The target is 2-amino-4-hydroxy-6-hydroxymethyldihydropteridine pyrophosphokinase, an enzyme of folate biosynthesis.

Target sequence: MAEIDAATAWVGLGSNLDDPVAQVSRALGELCGIDQTYLLQASSLYASPPMGPPDQPEYVNAVAGLLTTLTPEALLDALQAIEQAHGRVRAGERWGPRTLDLDLLLYDELRLETERLTLPHPGLHERAFVLHPLAEVAPDLVIPGRGTLRALLRDCPAGALRPIGKAGPAQA

The binder is a helical minibinder of 67 residues.

Starting sequence: DREDRYRRKAREFYEKLKAQYGDKLTEEELRELERLMKKVDEGDPDSVREFFKKLRDVVRRVKARAQ

The two are predicted to dock like this:
């Protein structure tokens, strides 16, 4: 018996390389093209100062809420395909900042740990660049096993993180 | 085009929801989704976004009732 189950998924987007605002903005548009999936909402883009040399670009982050009938693993596959399209695939990408990172943060209230995937995403509860964009668009969110978003924010100040505007028109 | 693709996605999700949860939806939930789906079919501005937000709320309620 086939069962089709629609879920709300949250995706984190990040970049600090090759025009990070453009990378994150294009990726938001590409989320709209994922099969069996609809982009419900996206946060503003947020910037934080570069770590290390001051001539590096700022980090840019956002979150997106999706409605999907893909499994968590199939959704992860789609996110990885978008990451690959944003730059050359280099096996074991360990040579510095990535052009684009897409993280599956949450999938409904699912708690999962497999070889490929941990949900909720490890460390999201401690990351200002995830929690603050989530609070913008989903202030009542509960993180399975961690508590409410509001409570988590009390222990995770924004620091130098700041909103820098909404993504532009969807770009593919 | 892109807007046409979104309208097709809305129709697909509506049909999947009905197939999967049709007997678990209230009459009010089904009427609201059908009303929004008609607006989507007519090309009303923002109707696709409105439909998907409602769909999300309905799915959440159906899952909560099943707990």
């Amino acid at each position: 018996m086939a069962e089709i189950d629609a879920a709300t998924a949250w995706v984190g987007l990040g970049s600090n390389l090759d025009d990070p605002v453009a990378q994150v903005s294009r990726a938001l548009g590409e989320l709209c093209g994922i099969d069996q999936t609809y982009l419900l909402q996206a946060s503003s883009l947020y910037a934080s100062p570069p770590m290390g040399p001051p001539d590096q670009p700022e980090y840019v982050n956002a979150v997106a809420g999706l409605l999907t009938t893909l499994t968590p693993e199939a959704l992860l596959d789609a996110l990885q395909a978008i990451e690959q399209a944003h730059g050359r695939v280099r096996a074991g990408e360990r040579w510095g900042p990535r052009t684009l990172d897409l993280d599956l943060l949450l999938y409904d209230e699912l708690r999962l740990e497999t070889e490929r995937l941990t949900l909720p995403h490890p460390g999201l509860h401690e990351r200002a660049f995830v929690l603050h964009p989530l609070a913008e668009v989903a202030p009542d969110l509960v993180i399975p096993g961690r508590g409410t978003l509001r409570a988590l924010l009390r222990d995770c100040p924004a620091g130098a993180l700041r909103p820098i505007g909404k993504a532009g028109p969807a770009q593919a | 085009d892109r807007e046409d693709r979104y309208r097709r996605k809305a129709r697909e999700f509506y049909e999947k929801l009905k197939a999967q949860y049709g007997d678990k939806l209230t009459e009010e939930e089904l009427r609201e989704l059908e009303r929004l789906m008609k607006k989507v079919d007519e090309g009303d501005p923002d109707s696709v976004r409105e439909f998907f937000k409602k769909l999300r709320d309905v799915v959440r309620r159906v899952k909560a009732r099943a707990q």

The site centers on target strands carrying Y38, L40 and L67. On one side lies the end of a helix at C32, and on the other the N-terminal loop from E3 to A6, with D108 nearby. The binder meets this surface with its first and third helices. All structures and binding effects here are computed, and none has been tested experimentally. Each candidate is compared with the baseline, the best design up to that point.

## Candidate 1: F13->L

Binder F13, in helix 1, rests against target Q36, T37, L67, T68 and T69. The F13->L variant's predicted affinity decreases. It has no reliable pose, so its contacts are uncertain, but leucine is probably too small to fill the space that the flat ring covers. The starting design remains the baseline.

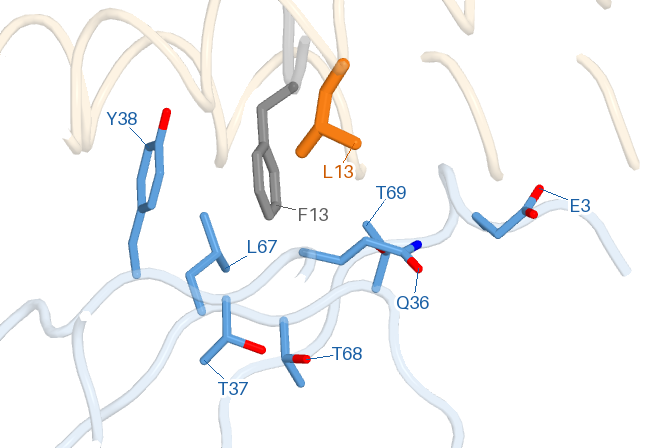
F13->L near target Q36, T37, L67, T68 and T69, with the old side chain in gray, the new one in orange and target residues in blue. Each close-up shows one of several predicted models, with close polar atoms joined by dashes; a bond that most other predictions lack is treated as absent in the text.

## Candidate 2: K63->R

Late in helix 3, binder K63 forms salt bridges with target D5 and D108 and a hydrogen bond to the A6 backbone. The modeled interaction suffers with K63->R, and the binder cannot be placed with confidence. Arginine keeps the charge, so its broad, planar tip may simply fit less well than lysine's compact amine. Lysine stays.

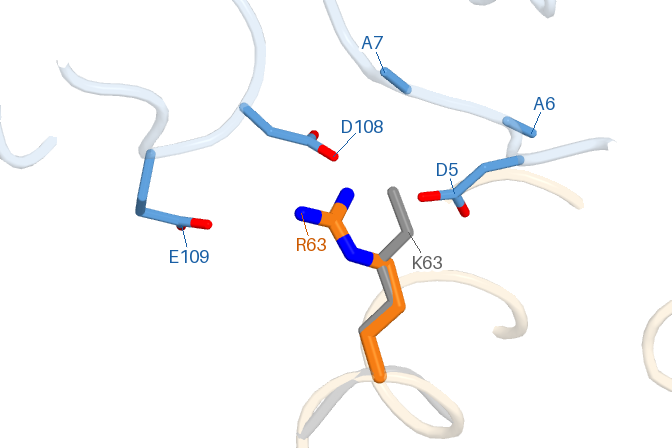
K63->R near target D5, A6 and D108, with the variant laid onto the earlier design's pose.

## Candidate 3: F52->Y

Binder F52, in helix 3, lies against target Y38 and L67. Following F52->Y, the target is predicted to be bound less well than by the baseline. No dependable pose emerges. The added hydroxyl may crowd this hydrophobic patch or be buried without a partner, and the replacement is dropped.

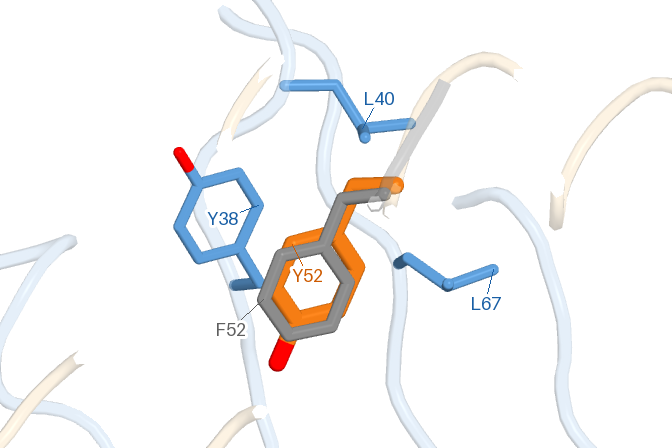
F52->Y near target Y38, L40 and L67, with the variant laid onto the earlier design's pose.

## Candidate 4: R56->M

One turn further along, binder R56 makes packing contacts with target L40 and L67. The R56->M variant's computed affinity falls, and its position on the target is uncertain. Methionine would seem to suit two leucines, so the loss may come from removing the charged tip. The baseline keeps arginine.

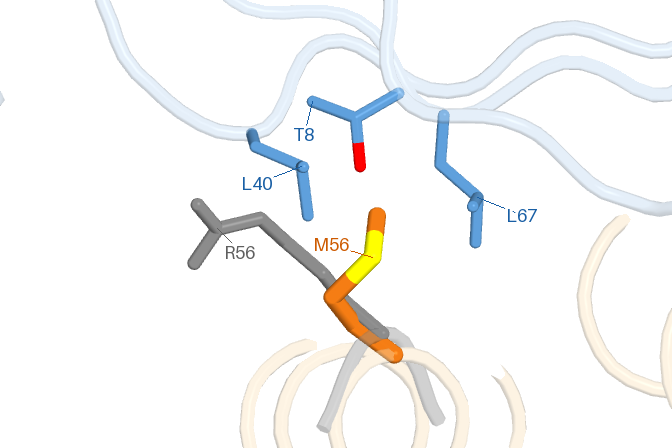
R56->M near target T8, L40 and L67.

## Candidate 5: R49->F

Binder R49, also in helix 3, only grazes target Y38. The predicted interaction weakens with R49->F. Without a trustworthy pose the cause is unclear, though a wholly nonpolar ring may be a poor match for this edge of the interface. The replacement is not kept.

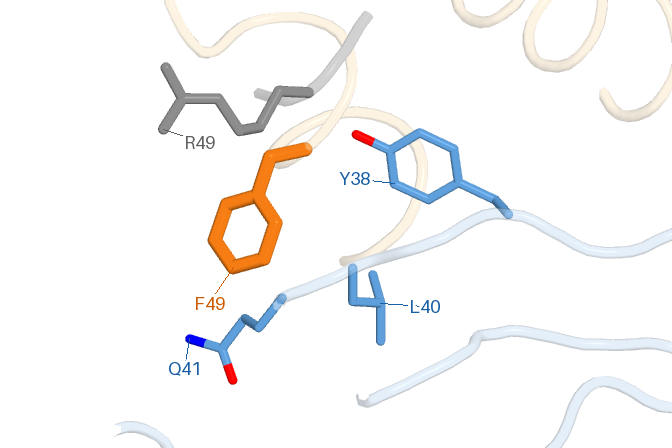
R49->F near target Y38, L40 and Q41.

## Candidate 6: R56->K

This candidate returns to binder R56 and its contacts with target L40 and L67. Following R56->K, the target is expected to be bound about as well as by the baseline.

The lysine touches target A6, A7 and L67, hydrogen-bonds to T8 and forms a salt bridge with D108. Binder R49 settles against target Y38, but binder F13 and L55 lose target L67, and binder K63 loses its bond to the target's A6 backbone. Gains and losses appear to cancel. Together with the methionine result, this suggests that position 56 prefers a long, positive side chain. The baseline is unchanged.

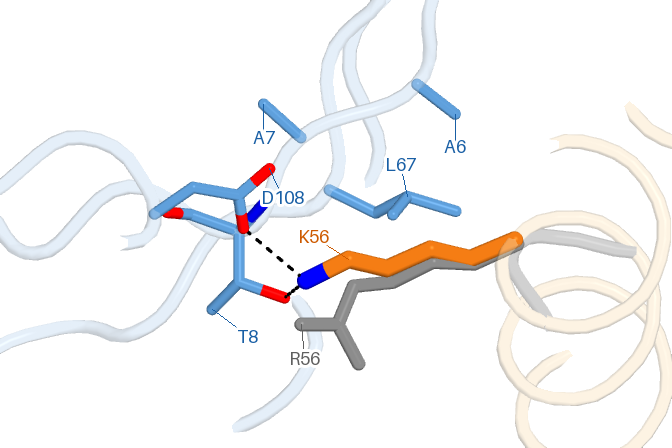
R56->K near target A6, T8, L67 and D108, with the old binder laid onto the new pose.

## Candidate 7: Y6->S

Binder Y6, early in helix 1, leans on target C32 and Y38. The Y6->S variant's predicted affinity increases greatly.

Serine makes no lasting contact with the target. Binder K9 now rests on target T37, while binder K16 leaves target I4. These small shifts hardly account for so large a gain. One possibility is that the bulky tyrosine keeps helix 1 from seating well, despite making contacts of its own. Y6->S enters the baseline.

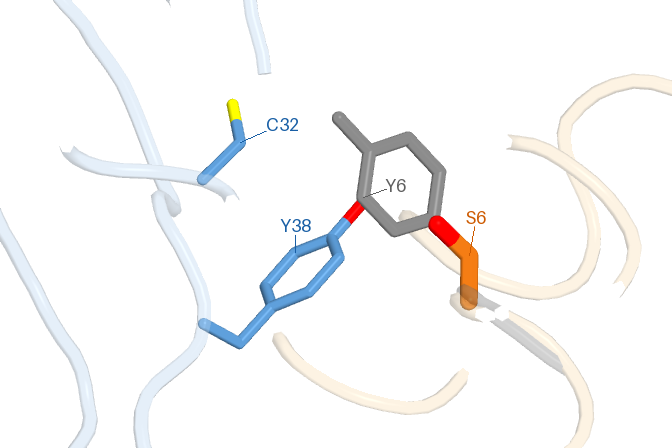
Y6->S near target C32 and Y38.

## Candidate 8: R49->H

In the new baseline, binder R49 reaches the target's C-terminal A172, touching it and hydrogen-bonding to its backbone. The modeled interaction benefits from R49->H.

Histidine hydrogen-bonds to target Y38 and sits against Y38 and L40. Binder K16 gains contact with target T69, while binder Q20 and R56 lose target I4 and L67, respectively. A hold on the strand is plausibly worth more than one on a chain end that is likely to be mobile. Histidine also offers a hydrogen bond that phenylalanine cannot, although the two were tried on different baselines. R49->H is carried forward.

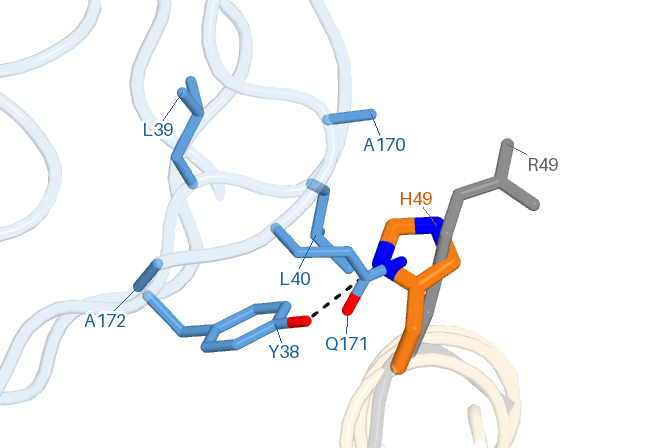
R49->H near target Y38, L40 and A172.

## Candidate 9: V62->I

Binder V62, late in helix 3, has no consistent contact with the target. Following V62->I, predicted binding is about the same as the baseline's. Isoleucine also fails to engage the target, although binder R56 regains target L67. The extra carbon seems to have little to act on, and valine stays.

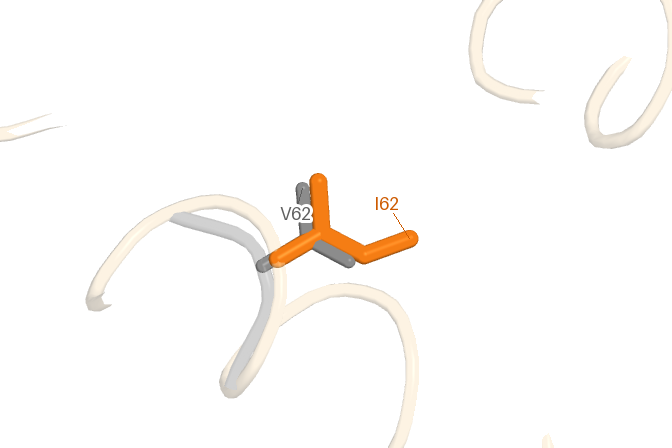
V62->I, with no target residue close enough to be drawn.

## Candidate 10: K9->W

Binder K9, in helix 1, hydrogen-bonds to the backbone of target C32, I34 and T37. The K9->W variant's computed affinity is maintained.

Tryptophan gives up those bonds and lies against target Q36 and T69. Binder R5 takes over the bond to the target's C32 backbone and touches G33. Meanwhile, binder F13 loses target Q36 and T68, and binder K16 loses target T69. The new packing and the neighboring arginine probably compensate for what is lost. The baseline keeps lysine.

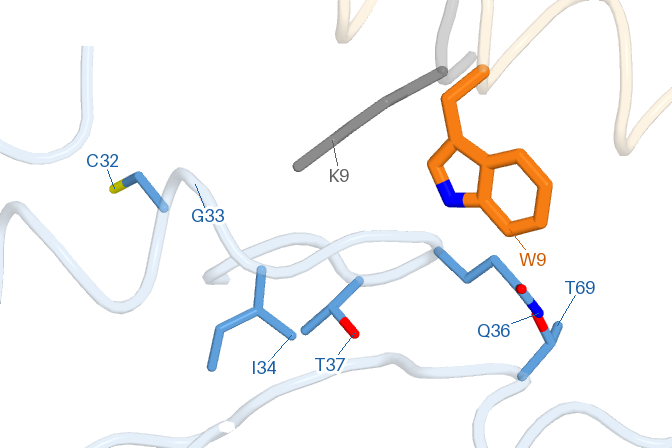
K9->W near target C32, I34, Q36, T37 and T69.

## Candidate 11: Y21->A

Binder Y21, in the loop after helix 1, touches target I4. The predicted interaction improves with Y21->A.

Alanine still reaches target I4. Next to it, binder Q20 now contacts target I4 and hydrogen-bonds to the D5 backbone, and binder R56 recovers target L67. Removing the ring likely lets the target's N-terminal loop settle against the end of helix 1. Y21->A joins the baseline.

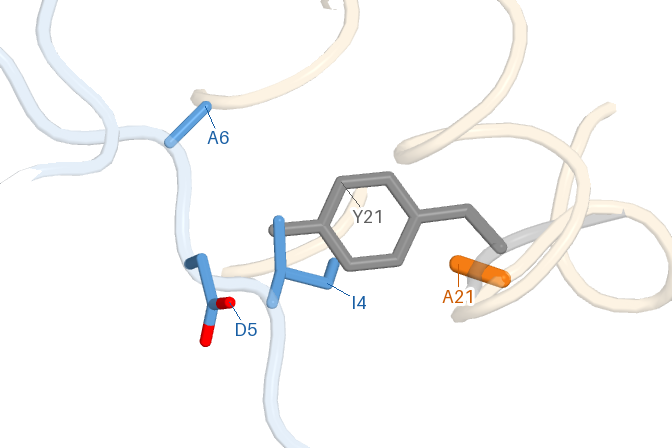
Y21->A near target I4, D5 and A6.

## Candidate 12: K16->R

Binder K16, in helix 1, now lies against target D5 and T69 and forms a salt bridge with D5. Following K16->R, the target is expected to be bound as well as by the baseline. Arginine reproduces these contacts, while binder F13 and Q20 lose packing against target A6 and D5, respectively. Either positive side chain appears to serve here, and lysine is retained.

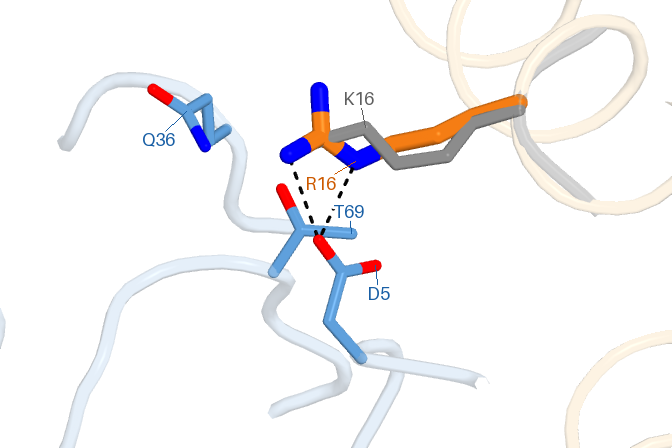
K16->R near target D5, Q36 and T69.

## Candidate 13: V59->P

Binder V59, within helix 3, rests on target A6. The V59->P variant's predicted affinity drops sharply.

Proline touches target I4 and A6, and binder R2 picks up target A172. However, binder K9 loses its packing on target T37, and binder F13 loses target A6 and T68. Proline cannot donate the backbone hydrogen bond that a helix needs, so it probably distorts helix 3 and unsettles the wider interface. Valine stays.

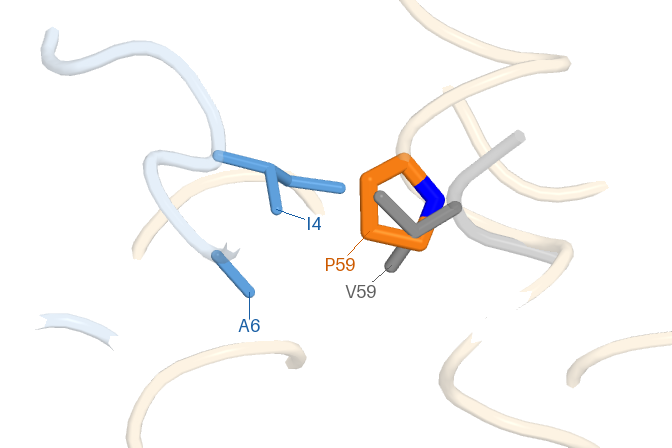
V59->P near target I4 and A6.

## Candidate 14: R5->Y

Binder R5, early in helix 1, only brushes target G33. The modeled interaction is essentially unaffected by R5->Y. Tyrosine lies against target G33 and hydrogen-bonds to its backbone, but contacts at this rim may be too exposed to add much. The baseline stands.

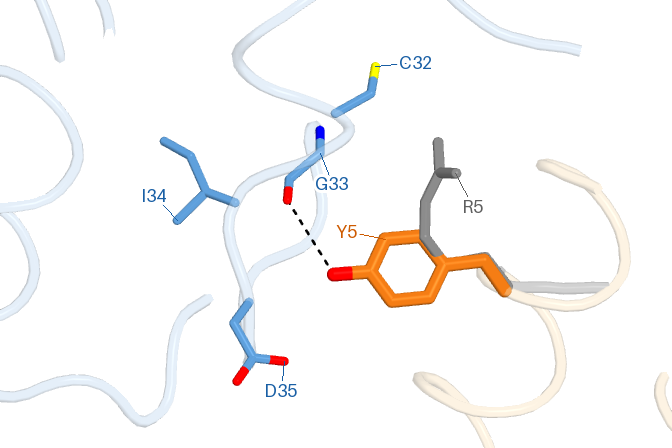
R5->Y near target C32, G33, I34 and D35.

## Candidate 15: L17->S

Binder L17, in helix 1, touches target I4. Following L17->S, predicted binding is on a par with the baseline's. Serine makes only glancing contact with target I4 and A6. Other binder residues also hold the target's I4, which may make the leucine dispensable. With no gain, the replacement is set aside.

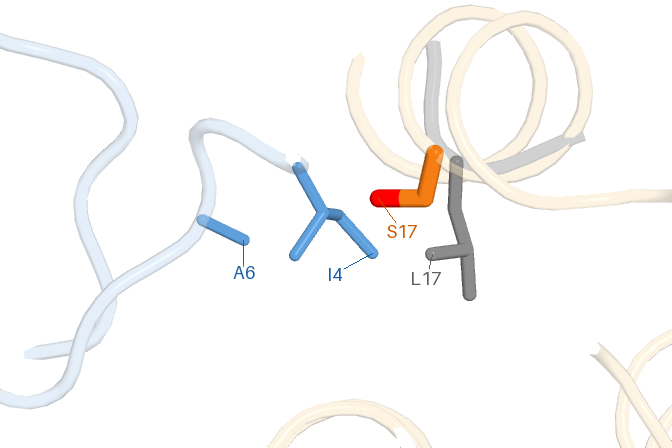
L17->S near target I4 and A6.

## Candidate 16: V59->I

This candidate revisits binder V59, which sits against target A6. The V59->I variant's computed affinity holds steady. Isoleucine contacts target I4 and L67 instead, apparently an even trade. Unlike proline, it can preserve the helix's backbone hydrogen bonds, which likely explains why it is tolerated. Valine is kept.

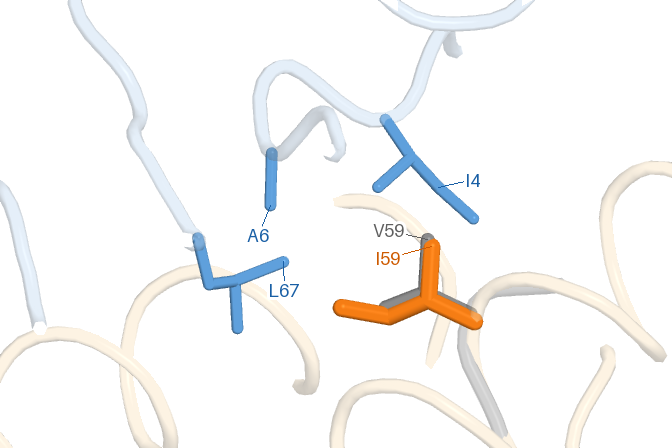
V59->I near target I4, A6 and L67.

## The resulting design

The best design is Y6->S + R49->H + Y21->A. It is predicted to bind far better than the starting design, and its interface is modeled with confidence.

Final sequence: DREDRSRRKAREFYEKLKAQAGDKLTEEELRELERLMKKVDEGDPDSVHEFFKKLRDVVRRVKARAQ

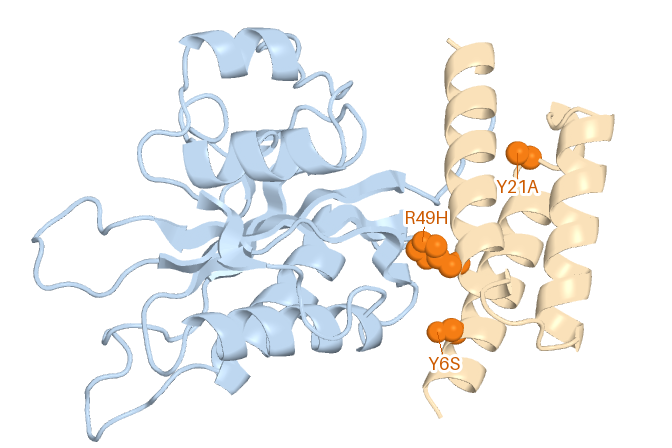
The final complex, with the target in pale blue, the binder in pale orange and the side chains that differ from the start as orange spheres.

The predictions favor a hydrophobic center, with binder F13 over the target's Q36, T37 and L67 to T69, and binder F52 against target Y38 and L67. Binder V48, L55 and V59 extend this packing, and isoleucine also serves at position 59.

Around that center, the models favor histidine at binder position 49 to bond with target Y38, and arginine or lysine at 56. Either positive residue at 16 pairs with target D5, while lysine is preferred at 63, beside the target's A6 backbone and D108. Binder K9 grips the target backbone at C32, I34 and T37, though tryptophan does about as well through other contacts. Small side chains are favored at binder positions 6 and 21, the latter apparently making room for binder Q20 to engage target I4 and D5. Binder positions 5, 17 and 62 tolerate the replacements tried.

Above all, the predictions argue against proline at binder position 59 and a return to tyrosine at 6. They also disfavor tyrosine at 21 and, with less structural certainty, leucine at 13, phenylalanine at 49, tyrosine at 52, methionine at 56 and arginine at 63.